Scientist: The target is a Rieske domain-containing protein, and the sequence here may be only one domain of it. Rieske domains typically hold an iron-sulfur cluster through two cysteines and two histidines. The binder is a nanobody, a single antibody domain of 119 residues that reaches its target mainly through three loops, CDR1 to CDR3. Both chains are numbered sequentially.
Target sequence: MARFVTVAKADSIQPGQMIKVEIDNLPVAVANVGGAFHAFDDTCTHEDCSLAEGELARTVVTCPCHFAEFDIRTGAVLAPPATVPLKVYPVRVQGNDLQVEF
Starting nanobody: QVQLVESGGGLVQAGGSLRLSCAASGSISNAYISGWYRQAPGKQRELVAAISSKGIIYYADSVKGRFTISRDNAKNTVYLQMNSLKPGDTAVYYCNLKAVLDDEIADYWGQGTQVTVSS

Here is the predicted structure of the unmutated complex.
Amino acid sequence: MARFVTVAKADSIQPGQMIKVEIDNLPVAVANVGGAFHAFDDTCTHEDCSLAEGELARTVVTCPCHFAEFDIRTGAVLAPPATVPLKVYPVRVQGNDLQVEF
Amino acid sequence: QVQLVESGGGLVQAGGSLRLSCAASGSISNAYISGWYRQAPGKQRELVAAISSKGIIYYADSVKGRFTISRDNAKNTVYLQMNSLKPGDTAVYYCNLKAVLDDEIADYWGQGTQVTVSS
């Protein structure tokens, strides 16, 4: 059963930044895009590379290993070599608590 | 709007070198990815090399150790140094810059420069 998990303070992630957090021992990336937060699987679907260590531009994340690109709002693949979408997770802010529904 | 013009292509014998340049009509300092693609006849366009604003660099396996990407923000230029060229490197080479403009992704492409490697 899905639940909201507090993963960070909302003001600790500046616009344009993303962080890697761990929920149930699984890596999840959280990005701040202009004050809106997005959560998605941190592991690139092409190879086991951390997306939080890549490049974030608006809602596009680029994997650092082979430059696969994903839309972090939907998980959609935007550029090869990845062919499988990311799983994305709902996010909410309660007070200064950033929470991911996992 | 940024325009990209590639130069430095041409005919070269196998084992030779070329340096491709991609001159931008405006500042490239806010491009979050700069890259070189190539397309040979009958093949899909492929990413050859890319460099991100964080300094992350990618090379296709077929060119690792032979090609070097770099950028010079003061000259608004992206380079591809191509050494030990092989006939299989024959293609049209395209410069690509990705930037954020007015909160949108801007994807700029040059017209391409032909590289032909003879055996």
Which part of the target does the nanobody face?

Colleague: A patch of strands and loops with mixed character. The target's Ala57, Val60, Pro64 and Phe67 offer greasy surface, Glu55 and Glu69 carry negative charge, and Arg58 is positive. In the starting model, CDR1 and CDR2 cover Glu55 and Phe67, while CDR3 reaches Arg58 and Glu69. Every structure and every verdict here is computed; none is a laboratory measurement.

Scientist: Trial 1 makes four substitutions: tyrosine 32 to threonine, tyrosine 58 to histidine, lysine 98 to asparagine and valine 100 to serine. How does it fare?

Colleague: It is predicted to be severely damaging, so the starting design remains the current lead. There, Tyr32 lies against the target's Glu55 and Ala57, Tyr58 against His66 and Phe67, and Val100 against Ala57 and Arg58, while Lys98 pairs its charge with Glu69. With the substitutions, the model finds no dependable placement. The likely reason is the combined loss of bulk and of a positive charge; no single residue can be blamed.

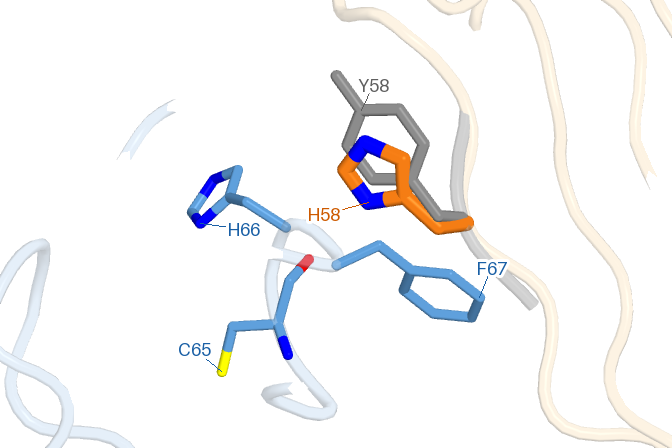
Tyrosine 58 to histidine, laid onto the earlier design's pose, near the target's Cys65, His66 and Phe67; the old side chain is gray, the new one orange and the target blue. These views use one predicted model apiece and draw its polar contacts as dashes; the text follows the consensus of the predictions, so the two can differ.

Scientist: Trial 2 goes larger: tyrosine 32 to tryptophan and tyrosine 58 to tryptophan. What happens?

Colleague: This pair is also predicted to be strongly damaging, and the lead is unchanged. Both residues stay aromatic, yet the binding pose is no longer reliable. Perhaps the bulkier rings don't fit where tyrosine does, but the contacts can't confirm that or separate the two positions.

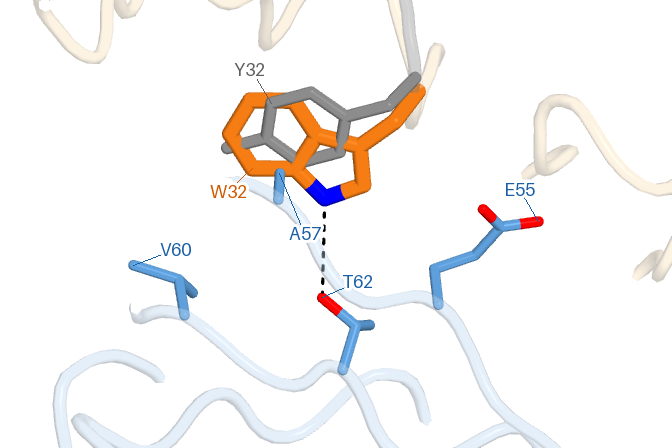
Tyrosine 32 to tryptophan, with the target's Glu55, Ala57, Val60 and Thr62.

Scientist: Trial 3 stays in CDR2, with lysine 54 to histidine and isoleucine 56 to serine. What is the verdict?

Colleague: Damaging, by a plain rather than a drastic margin, according to the prediction; the starting design still leads. Lys54 uses its side chain to hydrogen-bond the backbone of the target's Gly54, and its own backbone bonds Glu55. His54 keeps the Glu55 contacts and adds a side-chain bond there, but loses Gly54. Ser56 still touches Pro64 and Phe67, but not Gly54 as Ile56 does. A new backbone bond from Ser53 to Glu55 doesn't make up the difference. Serine's smaller, more polar side chain probably suits this greasy spot less well.

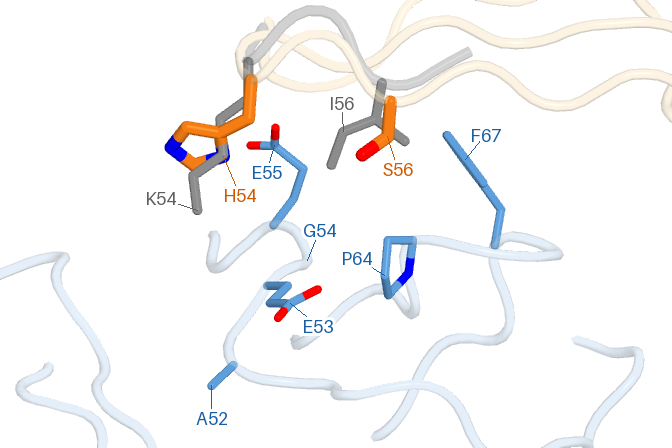
Isoleucine 56 to serine and lysine 54 to histidine, with the target's Glu53, Gly54, Glu55, Pro64 and Phe67.

Scientist: Trial 4 pairs tyrosine 32 to glutamate with tyrosine 58 to phenylalanine. Where does that land?

Colleague: Far below the lead, which stays put: the pair is predicted to be highly damaging. Neither new residue has a trustworthy position. Glu32 would bring negative charge to a place where Tyr32 rests on the target's Glu55, so repulsion is a reasonable suspicion. Phe58 is a milder change, but this trial can't clear it.

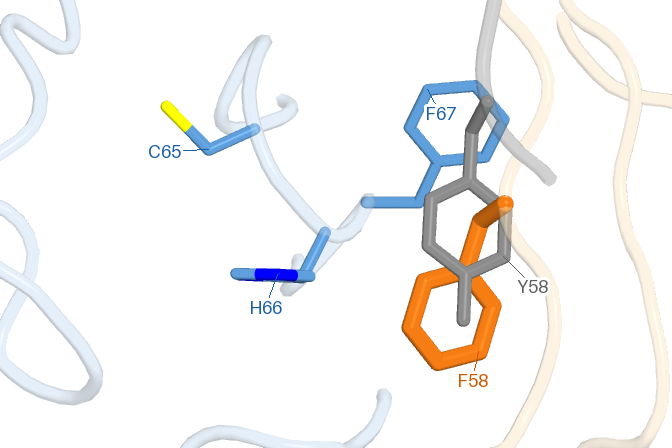
Tyrosine 58 to phenylalanine, with the target's Cys65, His66 and Phe67.

Scientist: Trial 5 changes lysine 54 to tryptophan and aspartate 103 to serine. Does the interface hold?

Colleague: No; the model loses its grip on the pose, and the trial is predicted to be very damaging. The starting design is retained. Asp103, in CDR3, packs against the target's Arg58 and bonds it through its backbone. Each substitution removes a charge that lies near an opposite one, Lys54 by Glu55 and Asp103 by Arg58, which may explain the fall.

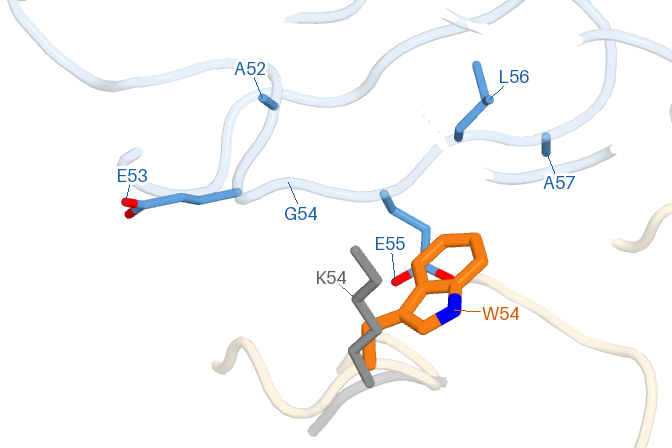
Lysine 54 to tryptophan, laid onto the earlier design's pose, with the target's Glu53, Gly54, Glu55 and Ala57.

Scientist: Trial 6 has four substitutions: tyrosine 32 to valine, isoleucine 51 to threonine, serine 52 to arginine and serine 53 to leucine. What is predicted?

Colleague: A heavily damaging result, with no change of lead. Ser52 and Ser53 both hydrogen-bond the target's Glu55, and Ile51 only grazes Phe67. None of the replacements gets a dependable placement. Swapping small serines for large side chains may crowd the site, though the loss of Tyr32 could matter as much.

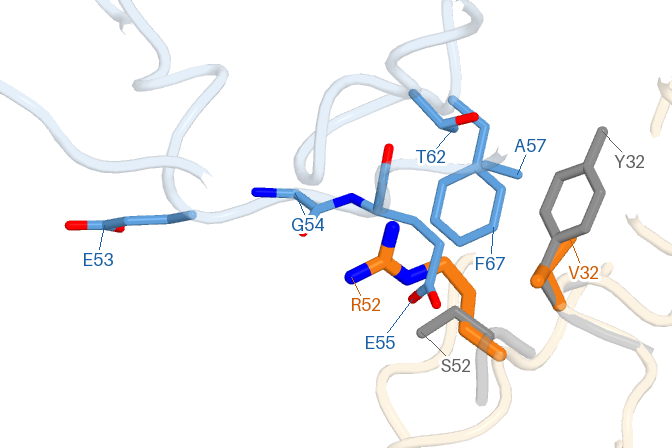
Serine 52 to arginine and tyrosine 32 to valine, laid onto the earlier design's pose, with the target's Glu55, Ala57, Thr62 and Phe67.

Scientist: Trial 7 takes isoleucine 33 to valine, isoleucine 51 to valine, leucine 101 to glutamate and isoleucine 105 to arginine. How does this set do?

Colleague: It is predicted to be advantageous, and it becomes the current lead. Ile105 packs on the target's Ala57, Arg58 and Val60; Arg105 instead forms a salt bridge with Glu69 and touches Val60 and Leu78. Tyr32 moves off Glu55 and now packs on Val60 and Glu69, with a hydrogen bond to Glu69. There are losses too: Val33 keeps Phe67 but not Thr62, and Asp103 gives up its backbone bond to Arg58. Residue 51 still only grazes Phe67, and residue 101 has no steady contact. The new charge pairing is the likeliest source of the gain, but the four changes come together.

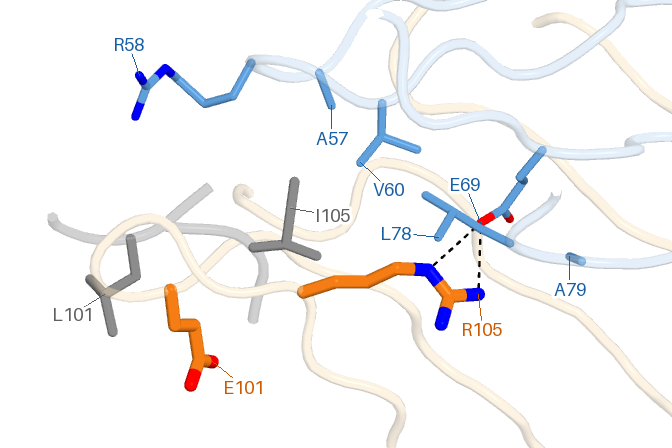
Isoleucine 105 to arginine and leucine 101 to glutamate, with the target's Arg58, Val60, Glu69 and Leu78.

Scientist: Trial 8 builds on that with alanine 50 to arginine, serine 52 to threonine, isoleucine 56 to threonine and isoleucine 57 to aspartate. What now?

Colleague: The set is predicted to be severely damaging, so the design from trial 7 stays in front. Ala50 packs on the target's Phe67, Ile56 on Gly54, Pro64 and Phe67, and Ile57 sits at the edge of Phe67. Putting charged or more polar side chains around that greasy ring probably costs the fit, and the pose is lost. Ser52, bonded to Glu55, changes as well, so the blame is shared.

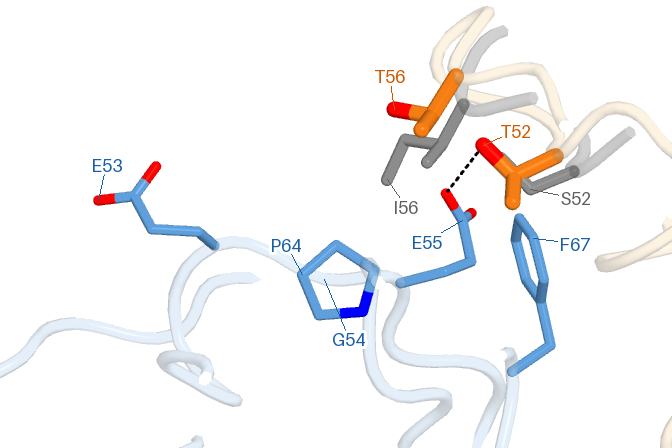
Isoleucine 56 to threonine and serine 52 to threonine, with the target's Gly54, Glu55, Pro64 and Phe67.

Scientist: Trial 9 has tyrosine 32 to asparagine, isoleucine 56 to valine, tyrosine 58 to aspartate and valine 100 to glycine. Better or worse?

Colleague: Much worse: the prediction is strongly damaging, and the lead is kept. Tyr32, Tyr58 and Val100 all supply packing surface, to Val60, Phe67 and Ala57 among others. Their replacements are smaller, and the model can't place them reliably. Lost bulk is the probable cause; valine 56, the gentlest change, can't be judged here.

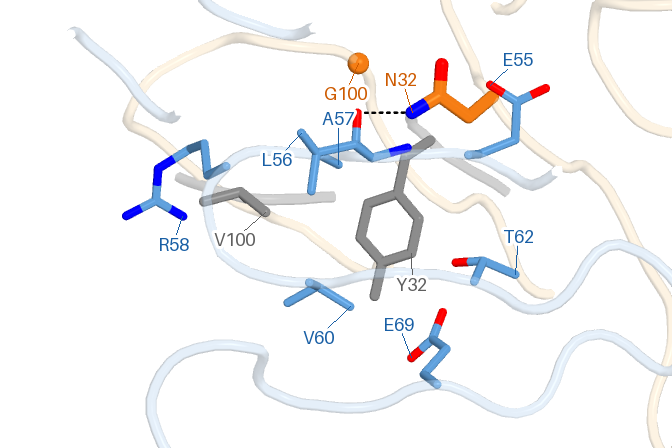
Tyrosine 32 to asparagine and valine 100 to glycine, with the target's Ala57, Arg58, Val60 and Glu69.

Scientist: Trial 10 substitutes serine 34 to methionine in CDR1 and alanine 106 to leucine in CDR3. Any effect?

Colleague: Yes, an advantageous one by prediction, and both substitutions are carried forward. Neither residue has steady contact with the target, before or after, so the contacts don't explain the gain. An effect within the nanobody itself is possible, but nothing here shows it.

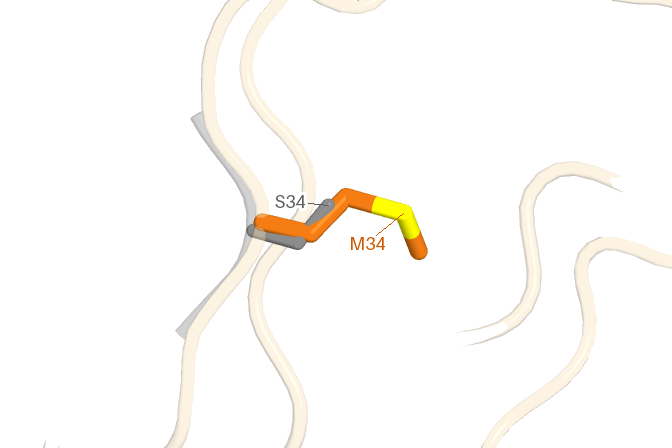
Serine 34 to methionine, with no target residue close enough to be drawn.

Scientist: Trial 11 makes serine 53 to glycine and aspartate 107 to glutamate. What does the prediction say?

Colleague: Advantageous again, and this design takes over as the current lead. Ser53 hydrogen-bonds the target's Glu55; Gly53 has no side chain to do so, but its backbone bonds Glu55 instead. Residue 107 has no steady contact in either form. Glycine's small size may help the loop sit close, though the pair's credit can't be divided.

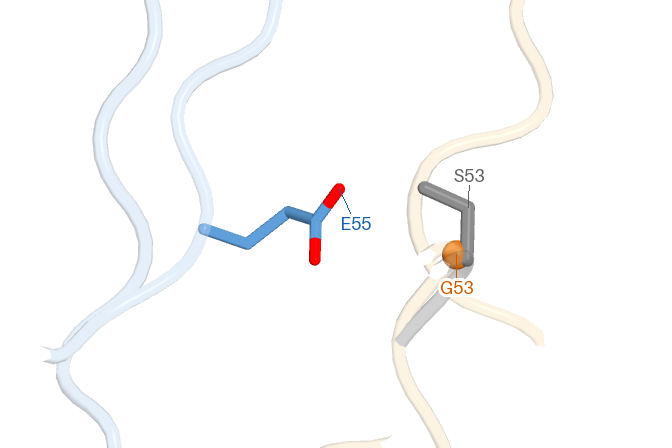
Serine 53 to glycine, with the target's Glu55.

Scientist: Trial 12 takes alanine 50 to valine, valine 51 to isoleucine, glycine 53 to alanine and tyrosine 58 to phenylalanine. Does anything shift?

Colleague: Hardly: the set is predicted to be tolerated, level with the lead, which isn't replaced. Val50 and Phe58 keep their predecessors' contacts with the target's Phe67, and Phe58 also keeps His66. Ala53 retains the backbone bond to Glu55. The new residues are close in size and character to the old, which probably explains the tie. It also makes Glu32 the stronger suspect in trial 4, where Phe58 was its partner.

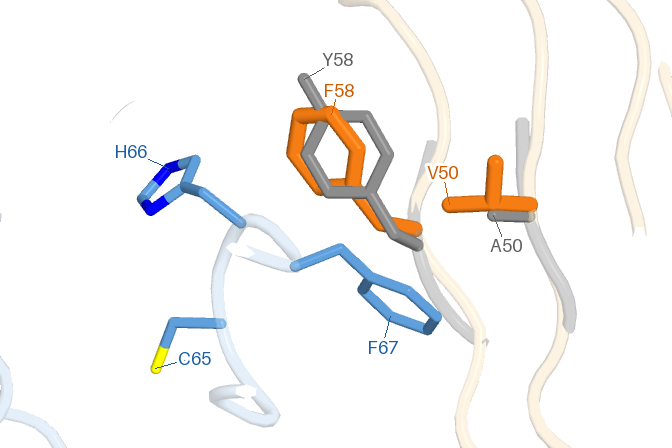
Tyrosine 58 to phenylalanine and alanine 50 to valine, with the target's Cys65, His66 and Phe67.

Scientist: Trial 13 pairs tyrosine 58 to glutamine with arginine 105 to alanine. What is the outcome?

Colleague: Very damaging, on the prediction, and the lead stands. Gln58 still touches the target's His66 and Phe67, but Ala105 loses the salt bridge to Glu69 and only skims Val60 and Leu78. Ser52 also drops its packing on Phe67. Losing the charge at 105 is a plausible main cause, though the loss of the aromatic ring at 58 may contribute.

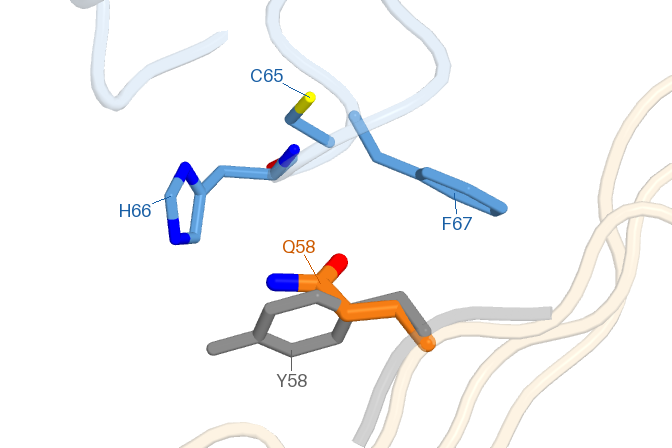
Tyrosine 58 to glutamine, with the target's Cys65, His66 and Phe67.

Scientist: Trial 14 changes isoleucine 56 to leucine and isoleucine 57 to methionine. How does that compare?

Colleague: It draws level, so the pair is predicted to be tolerated without displacing the lead. Leu56 keeps packing on the target's Gly54, Pro64 and Phe67, Met57 stays peripheral, and Arg105 gains contact with Val60. One greasy side chain seems able to stand in for another here.

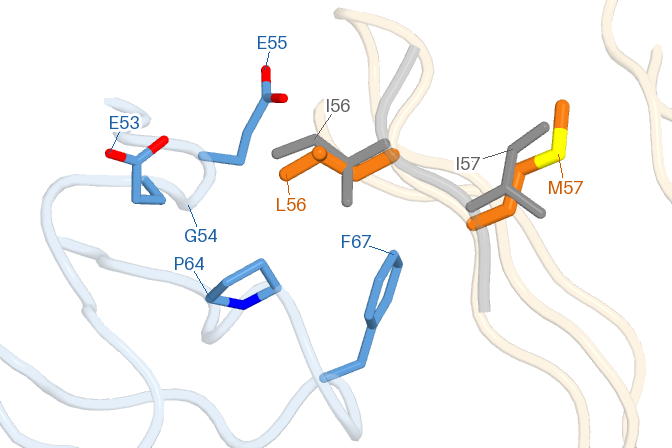
Isoleucine 56 to leucine and isoleucine 57 to methionine, with the target's Gly54, Glu55, Pro64 and Phe67.

Scientist: Trial 15 has serine 52 to tyrosine and isoleucine 57 to valine. What follows?

Colleague: A sharp drop: the pair is predicted to be damaging to a large degree, and the lead holds. Ser52 bonds the target's Glu55 and packs on both Glu55 and Phe67, whereas Tyr52 has no dependable position. Its much greater size is the likely problem, since Val57 is a modest change at a peripheral spot.

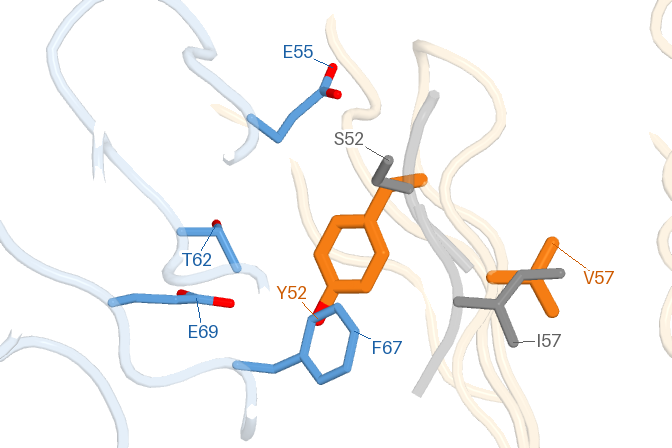
Serine 52 to tyrosine and isoleucine 57 to valine, with the target's Glu55, Thr62, Phe67 and Glu69.

Scientist: Trial 16 makes tyrosine 32 to aspartate, glycine 53 to arginine, lysine 98 to arginine and arginine 105 to lysine. How does it rank?

Colleague: Far below the lead, which is kept; the set is predicted to be seriously damaging. Arg98 and Lys105 both preserve their salt bridges to the target's Glu69, and each adds a side-chain bond to the target's backbone, at Phe67 and Leu78 respectively. Asp103 gains a backbone bond to Arg73. But Asp32 retains only Ala57, losing Val60 and Glu69, and Arg53 loses the backbone bond to Glu55. The harm more likely comes from 32 and 53, with Asp32's negative charge poorly suited to a site near Glu69.

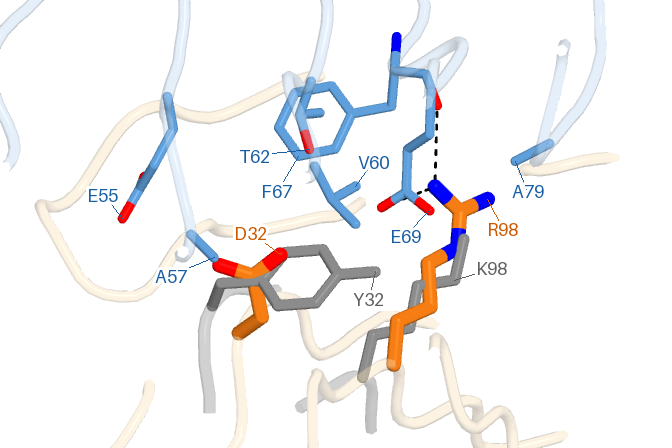
Tyrosine 32 to aspartate and lysine 98 to arginine, with the target's Ala57, Val60, Phe67 and Glu69.

Scientist: Trial 17 substitutes lysine 54 to arginine and isoleucine 56 to leucine. What changes?

Colleague: Very little. The pair is predicted to be tolerated, on a par with the lead, which remains. Arg54 reproduces Lys54's bonds to the target's Gly54 and Glu55, and Leu56 keeps its packing and adds Glu55. Arg105 again picks up Val60. Preserved charge at 54 and greasy character at 56 probably account for the match.

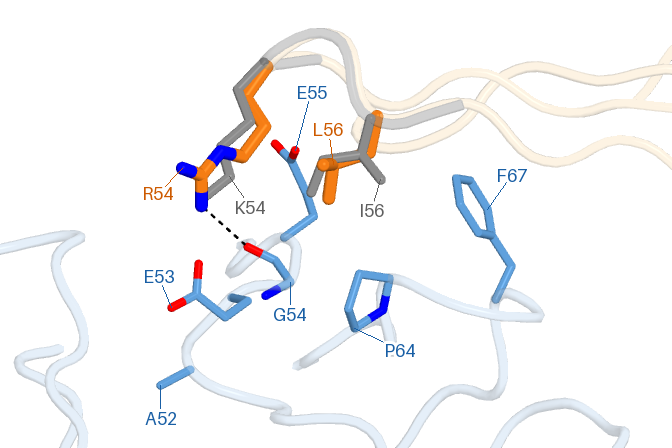
Isoleucine 56 to leucine and lysine 54 to arginine, with the target's Gly54, Glu55, Pro64 and Phe67.

Scientist: Trial 18 combines valine 51 to isoleucine, serine 52 to threonine, lysine 54 to arginine and arginine 105 to tyrosine. And this one?

Colleague: It is predicted to be profoundly damaging, with the pose no longer dependable, and the lead is untouched. Ile51 and Arg54 each appear in a tolerated set, so suspicion falls on Thr52 and Tyr105. Tyrosine lacks the positive charge that Arg105 offers the target's Glu69, a likely part of the loss.

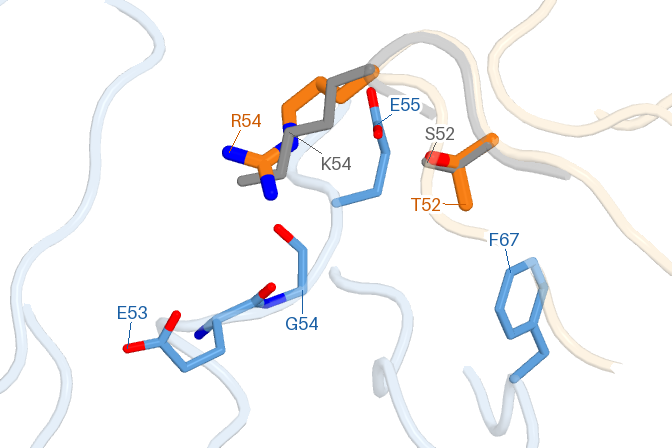
Lysine 54 to arginine and serine 52 to threonine, laid onto the earlier design's pose, with the target's Gly54, Glu55 and Phe67.

Scientist: Which design finishes on top?

Colleague: The one from trial 11, predicted to be far better than the start. It combines the substitutions at 33, 34, 51, 53, 101, 105, 106 and 107. Its model also shows Asp103 in a salt bridge with the target's Arg58.
Final nanobody: QVQLVESGGGLVQAGGSLRLSCAASGSISNAYVMGWYRQAPGKQRELVAAVSGKGIIYYADSVKGRFTISRDNAKNTVYLQMNSLKPGDTAVYYCNLKAVEDDERLEYWGQGTQVTVSS

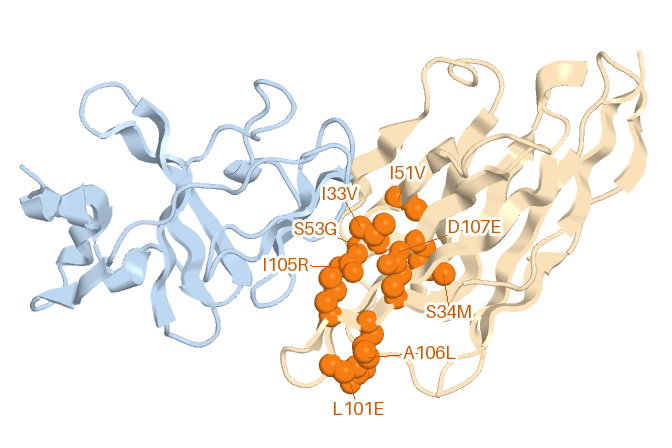
The whole final complex, with the target pale blue, the binder pale orange and the side chains that differ from the start as orange spheres.

Scientist: So what does this target want from a binder?

Colleague: The predictions favor positive charge facing the target's Glu69, from Lys98 and Arg105. Alanine or tyrosine at 105 appears only in failing sets; lysine there keeps the salt bridge, but its own effect is unresolved. They favor tyrosine at 32, where every replacement belongs to a damaging set, acidic ones included. Around Phe67, they favor an aromatic at 58, with phenylalanine an acceptable stand-in, a greasy isoleucine or leucine at 56, and a small residue such as alanine or valine at 50.

Near Glu55, they favor serine at 52, lysine or arginine at 54, and glycine or alanine at 53. In CDR3, valine 100 and aspartate 103 look worth keeping beside Arg58, though their replacements were tested only in company. What to avoid is extra negative charge near Glu55 and Glu69, bulk at 52 and 53, and polar or charged side chains against Phe67. The gain from residues 34 and 106, which don't touch the target, remains unexplained, a reminder that contacts are only part of the prediction.